Researcher: The target is a DUF3037 domain-containing protein from Bacteroidota.

Target sequence: MQEKNLYEYAIIRLLPNVEREEFLNVGLILFCKHKKFIKVAFEVDENRLKAFATIDVDFIKRNLLAFQQIANADKDAGLVATFDLPSRFRWLTAMRSSMIQTSRPHPGMCADLEKTFDRIYAQLVSQMEE

Starting nanobody, numbered sequentially: EVQLVESGGGLVQPGGSLRLSCAASGRTDSVYLSGWFRQAPGKGRELVASIASGGDFTYYPDSVEGRFTISRDNAKRMVYLQMNSLRAEDTAVYYCAAQAGHPFVDSTIYWGQGTQVTVSS

Predicted structure:
Amino acid sequence: MQEKNLYEYAIIRLLPNVEREEFLNVGLILFCKHKKFIKVAFEVDENRLKAFATIDVDFIKRNLLAFQQIANADKDAGLVATFDLPSRFRWLTAMRSSMIQTSRPHPGMCADLEKTFDRIYAQLVSQMEE
Amino acid sequence: EVQLVESGGGLVQPGGSLRLSCAASGRTDSVYLSGWFRQAPGKGRELVASIASGGDFTYYPDSVEGRFTISRDNAKRMVYLQMNSLRAEDTAVYYCAAQAGHPFVDSTIYWGQGTQVTVSS
Repeated sequence: MQEKNLYEYAIIRLLPNVEREEFLNVGLILFCKHKKFIKVAFEVDENRLKAFATIDVDFIKRNLLAFQQIANADKDAGLVATFDLPSRFRWLTAMRSSMIQTSRPHPGMCADLEKTFDRIYAQLVSQMEE
Repeated sequence: EVQLVESGGGLVQPGGSLRLSCAASGRTDSVYLSGWFRQAPGKGRELVASIASGGDFTYYPDSVEGRFTISRDNAKRMVYLQMNSLRAEDTAVYYCAAQAGHPFVDSTIYWGQGTQVTVSS
């Protein structure tokens, strides 16, 4: 029997104007408690963002970097970065009323967390070839 | 610009209960997250409960889940920690914390002075 890992992922979303409830998928966070795994990646395409809304791209980049730093427990990323790994994941995926939010966490099972991250990222975050 | 004052700590026997209170004053309108942390001798500070300002999100680590409950009273600007079924390993200084500003950038953490909880026979 192949070993399987229970993971949860959430899509990172940009809402330039929260009241309009319009968003772009801009990244992914994936977490596995048992393997002590957490990974965040995001894609900031300035042309896509400017076509979507009037926004400060540098501010967006700083927010996404801070999100990633918190997930990774970087020492300079503030209080939430000092939480244990499950707590960082739960806090990051529970945020509402912010320009950067996530989808609900979605559970899954996999043998290889890195490959699963790359597959989901390509499917849900990367722009598709047309 | 946010002041936090804890109360309710003390000595309690194993299996007992305590309720900690945290009174907030000052510019509390930008607080988006409140929590309780503890620091036992020789250990780092760890989260024991957190609650969002709207009350729609709470979180507990495994070590206290089912025994501790965080709650808030927005009208009184109070955050509470109900601690039940206390154990010796719960002995620590407990700190109230409030995070204000924007969640990822330009946020500030305010801390209380701490209140001692001792669980001993």

Modeller: Every structure and binding outcome here is a prediction, with no measurement behind it.

Researcher: In the binder, L33 in CDR1 rests against target W91, and F57 in CDR2 against target A94. What does L33K+F57V do?

Modeller: Predicted binding is far weaker, and no reliable pose emerges. Putting charge beside tryptophan or shrinking the aromatic side chain could each be responsible.

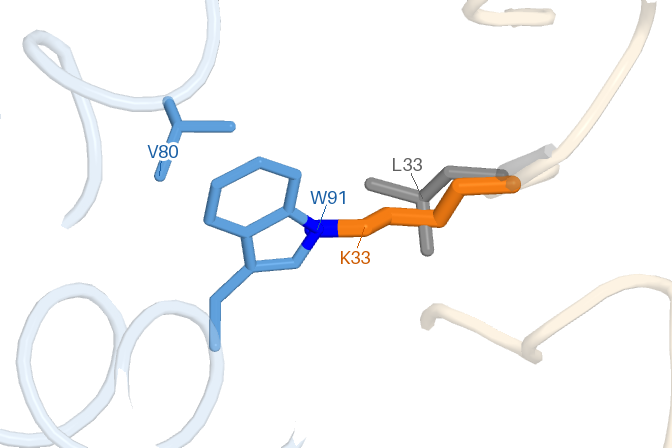
L33K near target V80 and W91, with old side chains gray, new ones orange and target residues blue throughout the close-ups. Here and below, any dashes link polar atoms that lie close in one sampled model; the text goes by what most predictions agree on, which may be fewer bonds.

Researcher: And L33R alone, replacing that same contact with target W91?

Modeller: It underperforms badly in silico, again without a dependable pose. This swap suffices, suggesting that the spot suits a compact hydrocarbon better than a long, charged side chain.

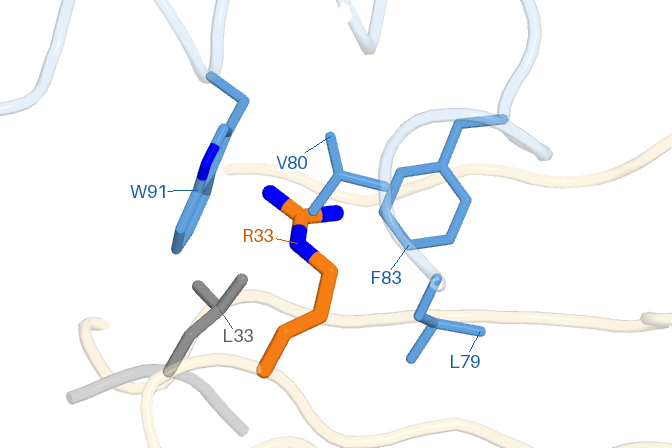
L33R with target L79, V80, F83 and W91.

Researcher: Binder D56 in CDR2 forms a salt bridge with target R96. What about D56K?

Modeller: Predicted binding is essentially unchanged, so the parent sequence stays. The lysine finds no lasting partner. The bridge seems dispensable, perhaps because water competes for exposed charges.

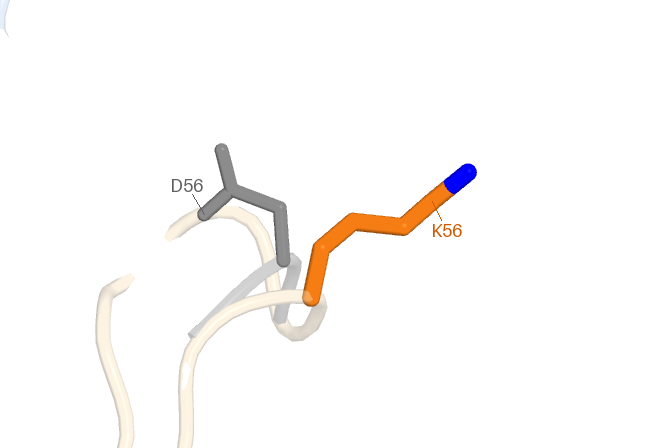
D56K, with no target residue near enough to draw.

Researcher: Next is V31I+Q99E. Binder V31 in CDR1 has no stable contact, while Q99 in CDR3 grazes target L79, V80 and W91.

Modeller: This outperforms in silico and becomes the parent sequence. Binder E99 lies against target G78 and L79 and hydrogen-bonds to the L79 backbone, while I31 still has no regular partner. Binder Y59 also picks up target D84. The glutamate plausibly anchors CDR3, though the swaps are not separated.

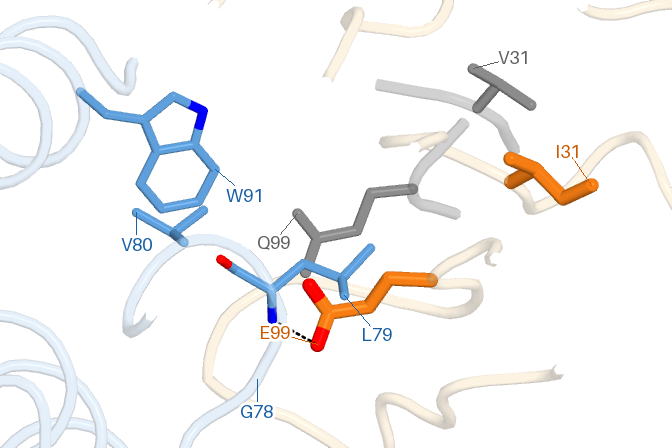
Q99E and V31I, with target G78, L79, V80 and W91.

Researcher: Binder Y59 in CDR2 now touches target F83, D84 and S87, hydrogen-bonding to the D84 backbone. How does Y59I fare?

Modeller: Predicted binding is much stronger, and this is the new parent sequence. The isoleucine sits against target S87, R90 and W91. Binder F37 gains target F83, F57 gains target A94, and D62 bridges to target K33. A compact, branched side chain may seat the binder better on this helix, outweighing the lost hydrogen bond.

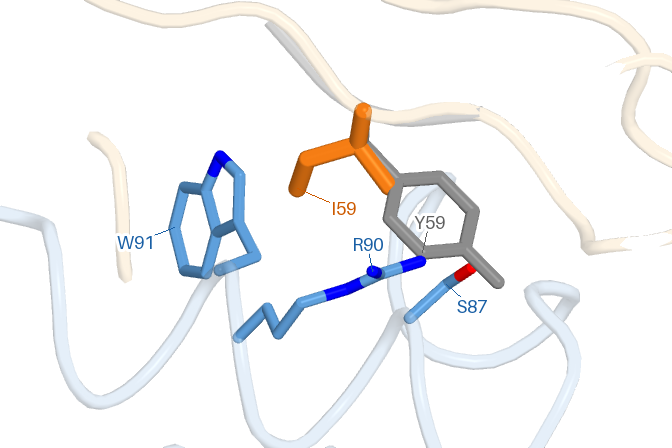
Y59I beside target S87, R90 and W91.

Researcher: Consider I59Y+I109L. Binder I59 has those helix contacts, and I109 in CDR3 covers target G78 and L79.

Modeller: That variant underperforms in silico. The tyrosine regains its hydrogen bond to target D84, but the gains at binder F37, F57 and D62 vanish, and L109 keeps only target L79. Restoring tyrosine probably explains much of this, although the leucine may contribute.

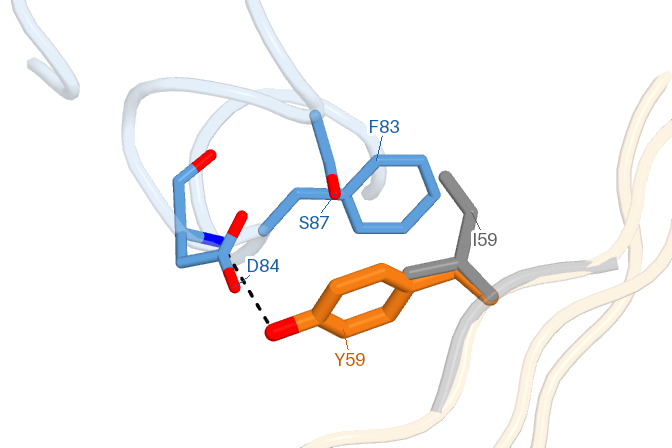
I59Y beside target F83, D84 and S87.

Researcher: What about S50R+F104W? Binder S50 in CDR2 meets target F83, and F104 in CDR3 nestles among target N63, A66, F67, I70, W91 and S98.

Modeller: Predicted binding falls sharply, with no trustworthy pose. Both swaps add bulk against largely nonpolar surfaces, so either might cause crowding.

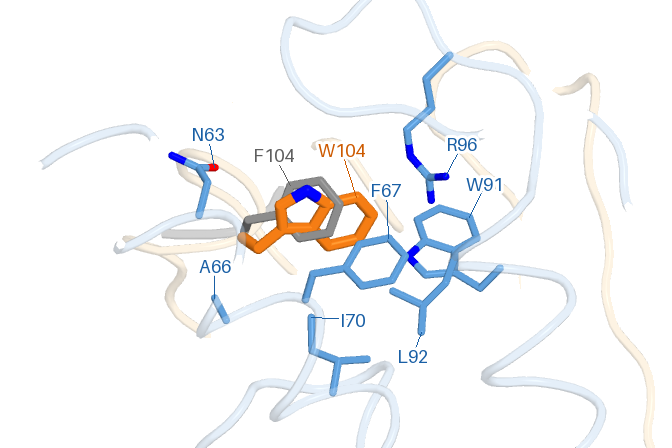
F104W among target N63, A66, F67, I70, W91, L92 and R96.

Researcher: L33D+V105L changes the binder's leucine on target W91 and its CDR3 valine on target R62 and N63. What happens?

Modeller: It underperforms heavily in silico. Binder D33 hydrogen-bonds to target W91 and L105 keeps the valine's partners, but binder S50, F57 and A97 lose target F83, W91 and L79, respectively. I suspect the aspartate, since every variant with a charge at 33 fares poorly, but it is not isolated.

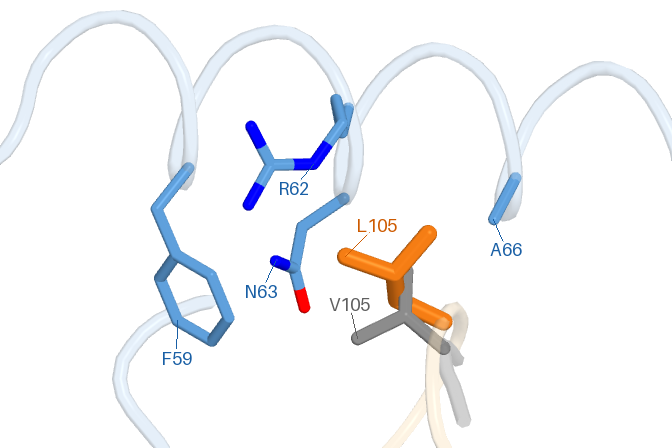
V105L with target F59, R62, N63 and A66.

Researcher: And S50R by itself, at the contact with target F83?

Modeller: Predicted binding is far weaker, and the pose is unresolved. Arginine probably cannot fit its length and charge where serine fits. The earlier pair therefore says little about tryptophan at binder 104.

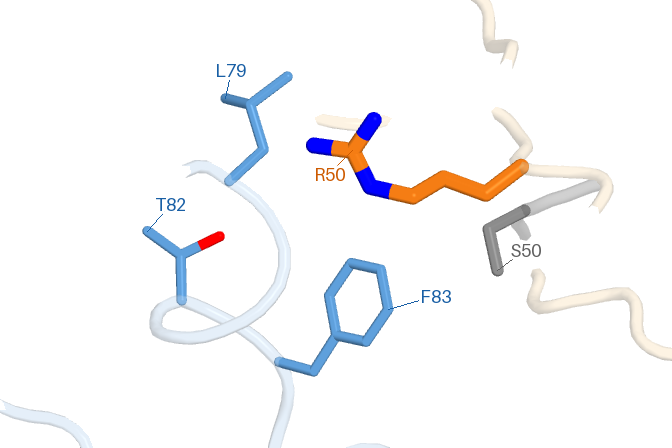
S50R near target L79, T82 and F83.

Researcher: Binder E99 touches target L79 and hydrogen-bonds to its backbone. What does E99K give?

Modeller: A large drop in predicted binding, with no credible pose. Glutamate can accept a hydrogen bond from a backbone NH, whereas lysine's side chain cannot, which may explain the loss.

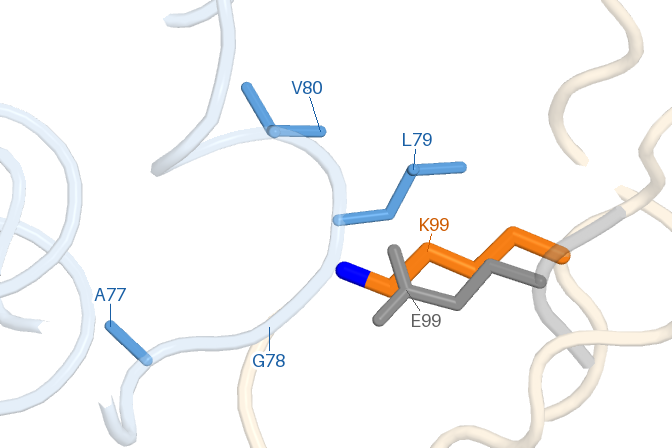
E99K near target A77, G78, L79 and V80.

Researcher: Binder A97 in CDR3 also contacts target L79. How about A97F?

Modeller: It underperforms the parent sequence in silico. The ring still touches target L79, but binder E99 loses its hold there, hydrogen bond included, and I109 loses target G78. The added bulk seems to displace useful neighbours.

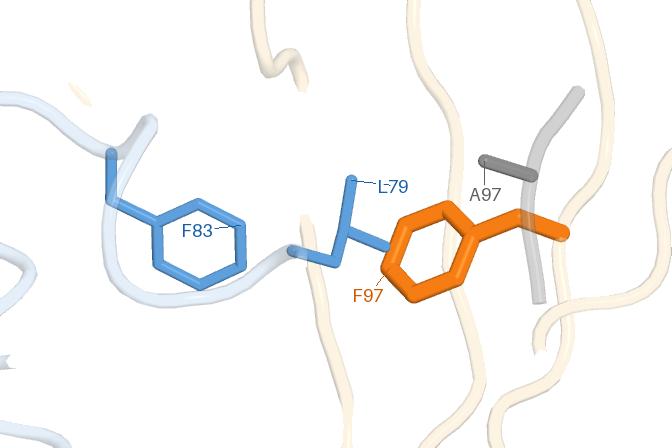
A97F beside target L79 and F83.

Researcher: Take I59Y+P103I. Binder I59 lies on target S87, R90 and W91, while P103 in CDR3 only brushes target W91 and M95.

Modeller: Predicted binding is weaker. Binder I103 settles on target W91, but Y59 returns to target F83, D84 and S87, and the same F37, F57 and D62 contacts disappear. That repetition points toward the tyrosine, leaving the effect of P103I uncertain.

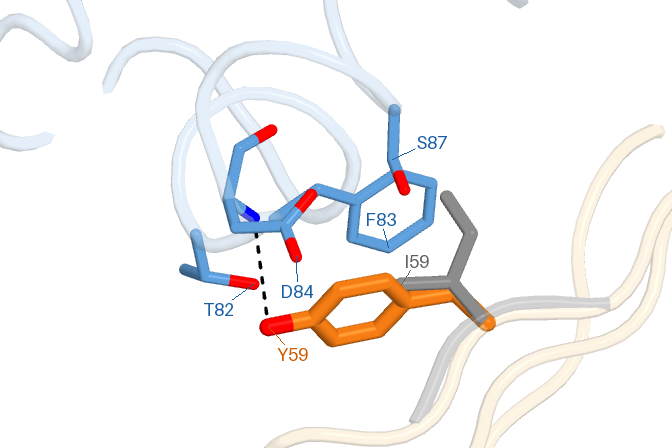
I59Y with target T82, F83, D84 and S87.

Researcher: What about F57Y+I59M? Binder F57 touches target W91 and A94, next to I59 on target S87, R90 and W91.

Modeller: This one underperforms by a wide margin in silico, and the binder shifts. Its Y57 reaches target M95 and R104, and its M59 target R90, T93, A94 and P105. Meanwhile binder F37 leaves target L79, and L47 and S50 leave target F83. The new contacts apparently fail to replace that hydrophobic patch, and neither swap can be singled out.

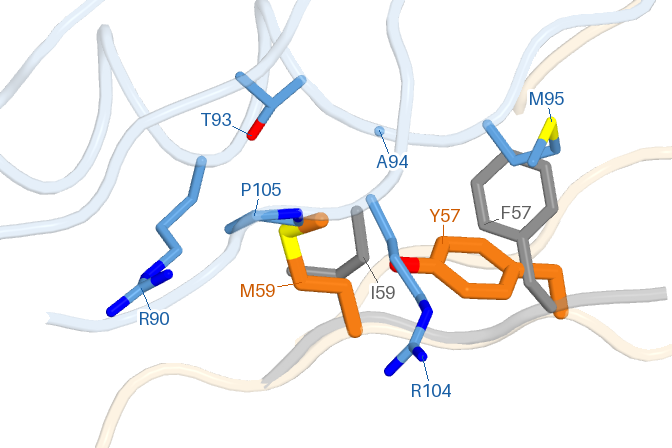
I59M and F57Y with target R90, T93, A94, M95, R104 and P105.

Researcher: Binder D106 in CDR3 makes no persistent target contact. What does D106P do?

Modeller: Predicted binding is stronger, and the swap joins the parent sequence. Proline has no steady partner either, while binder F104 gains target L92 and V105 loses target R62. The contacts hardly explain the gain; proline may stiffen the loop in a useful shape.

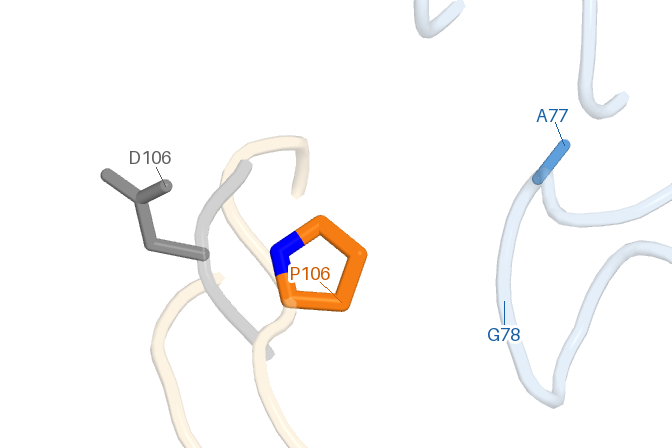
D106P near target A77 and G78.

Researcher: How does S50W fare, replacing the binder's serine against target F83?

Modeller: It underperforms severely in silico. The tryptophan touches target F83 and W91, but binder Y60 loses its backbone hydrogen bond to target R90, A97 loses target L79, and E99 loses target G78. Together with arginine, this suggests that size is the constraint, even without charge.

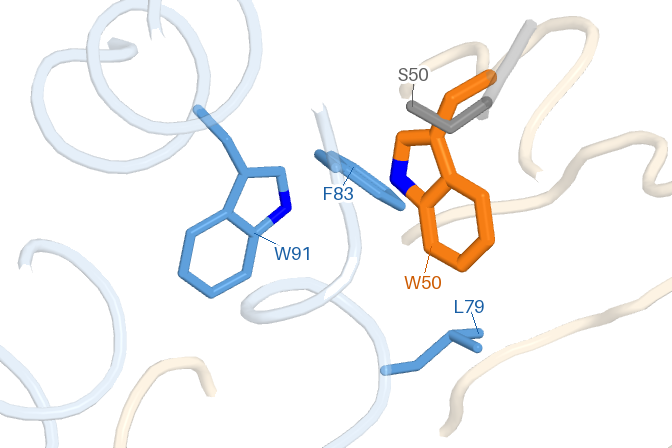
S50W with target L79, F83 and W91.

Researcher: Now Y32F+I59Y. Binder Y32 in CDR1 skims target W91, and I59 contacts target S87, R90 and W91.

Modeller: Predicted binding is much weaker, and the pose moves. Binder F32 meets target R96, Y59 keeps only target R90, and Y60 loses its hydrogen bond to that arginine. The tyrosine at 59 is again suspect, though removing the hydroxyl at 32 may add to the loss.

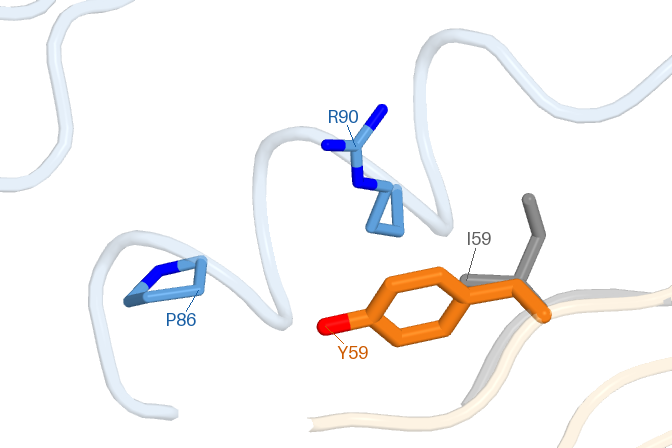
I59Y near target P86 and R90.

Researcher: Binder F104 sits among target N63, A66, F67, I70, W91, L92 and I100. What about F104L?

Modeller: It performs about level in silico, so the parent sequence keeps phenylalanine. Leucine retains target N63, A66, F67 and I100, gives up I70, W91 and L92, and adds M95. The pocket seems to accept a hydrophobic side chain without requiring a ring.

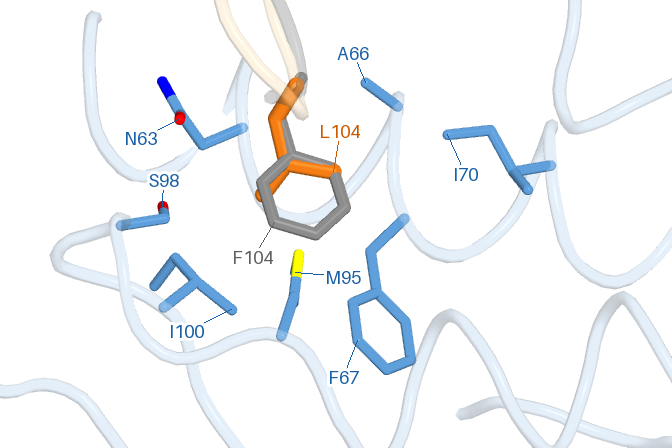
F104L among target N63, A66, F67, I70, M95, S98 and I100.

Researcher: Which design comes out best overall?

Modeller: The one carrying V31I+Y59I+Q99E+D106P, with a confidently modelled interface and far stronger predicted binding than the start.

Final sequence: EVQLVESGGGLVQPGGSLRLSCAASGRTDSIYLSGWFRQAPGKGRELVASIASGGDFTIYPDSVEGRFTISRDNAKRMVYLQMNSLRAEDTAVYYCAAEAGHPFVPSTIYWGQGTQVTVSS

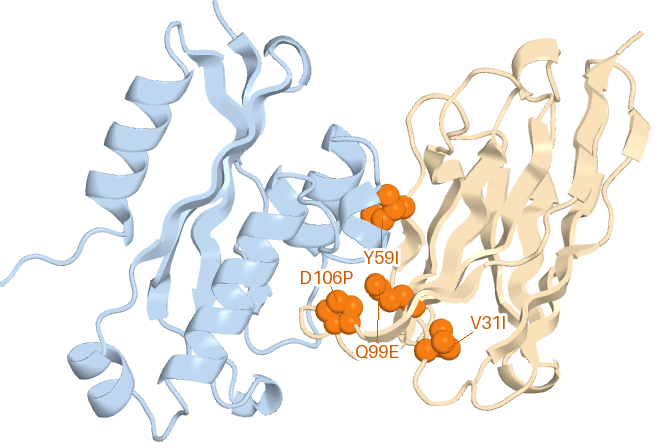
The whole final complex, with the target pale blue, the binder pale orange and side chains changed from the start as orange spheres.

Researcher: What does this target want from a binder?

Modeller: The predictions favor close hydrophobic coverage of target L79, F83 and W91. Binder F37, A97, I109 and W111 surround L79, while F37, L47 and S50 meet F83. Binder F57, I59 and P103 lie against W91, with isoleucine preferred to tyrosine at 59. Phenylalanine or leucine at binder 104 suits the pocket around target F67.

Polar links complete the modelled interface: binder E99 to the backbone of target L79, the Y60 backbone to target R90, and D62 to target K33 and R90. Proline is favored at binder 106, despite lacking a steady contact.

The predictions argue against charge at binder 33, lysine at 99, and bulk at 50 or 97, where small side chains appear to let the neighbouring contacts form.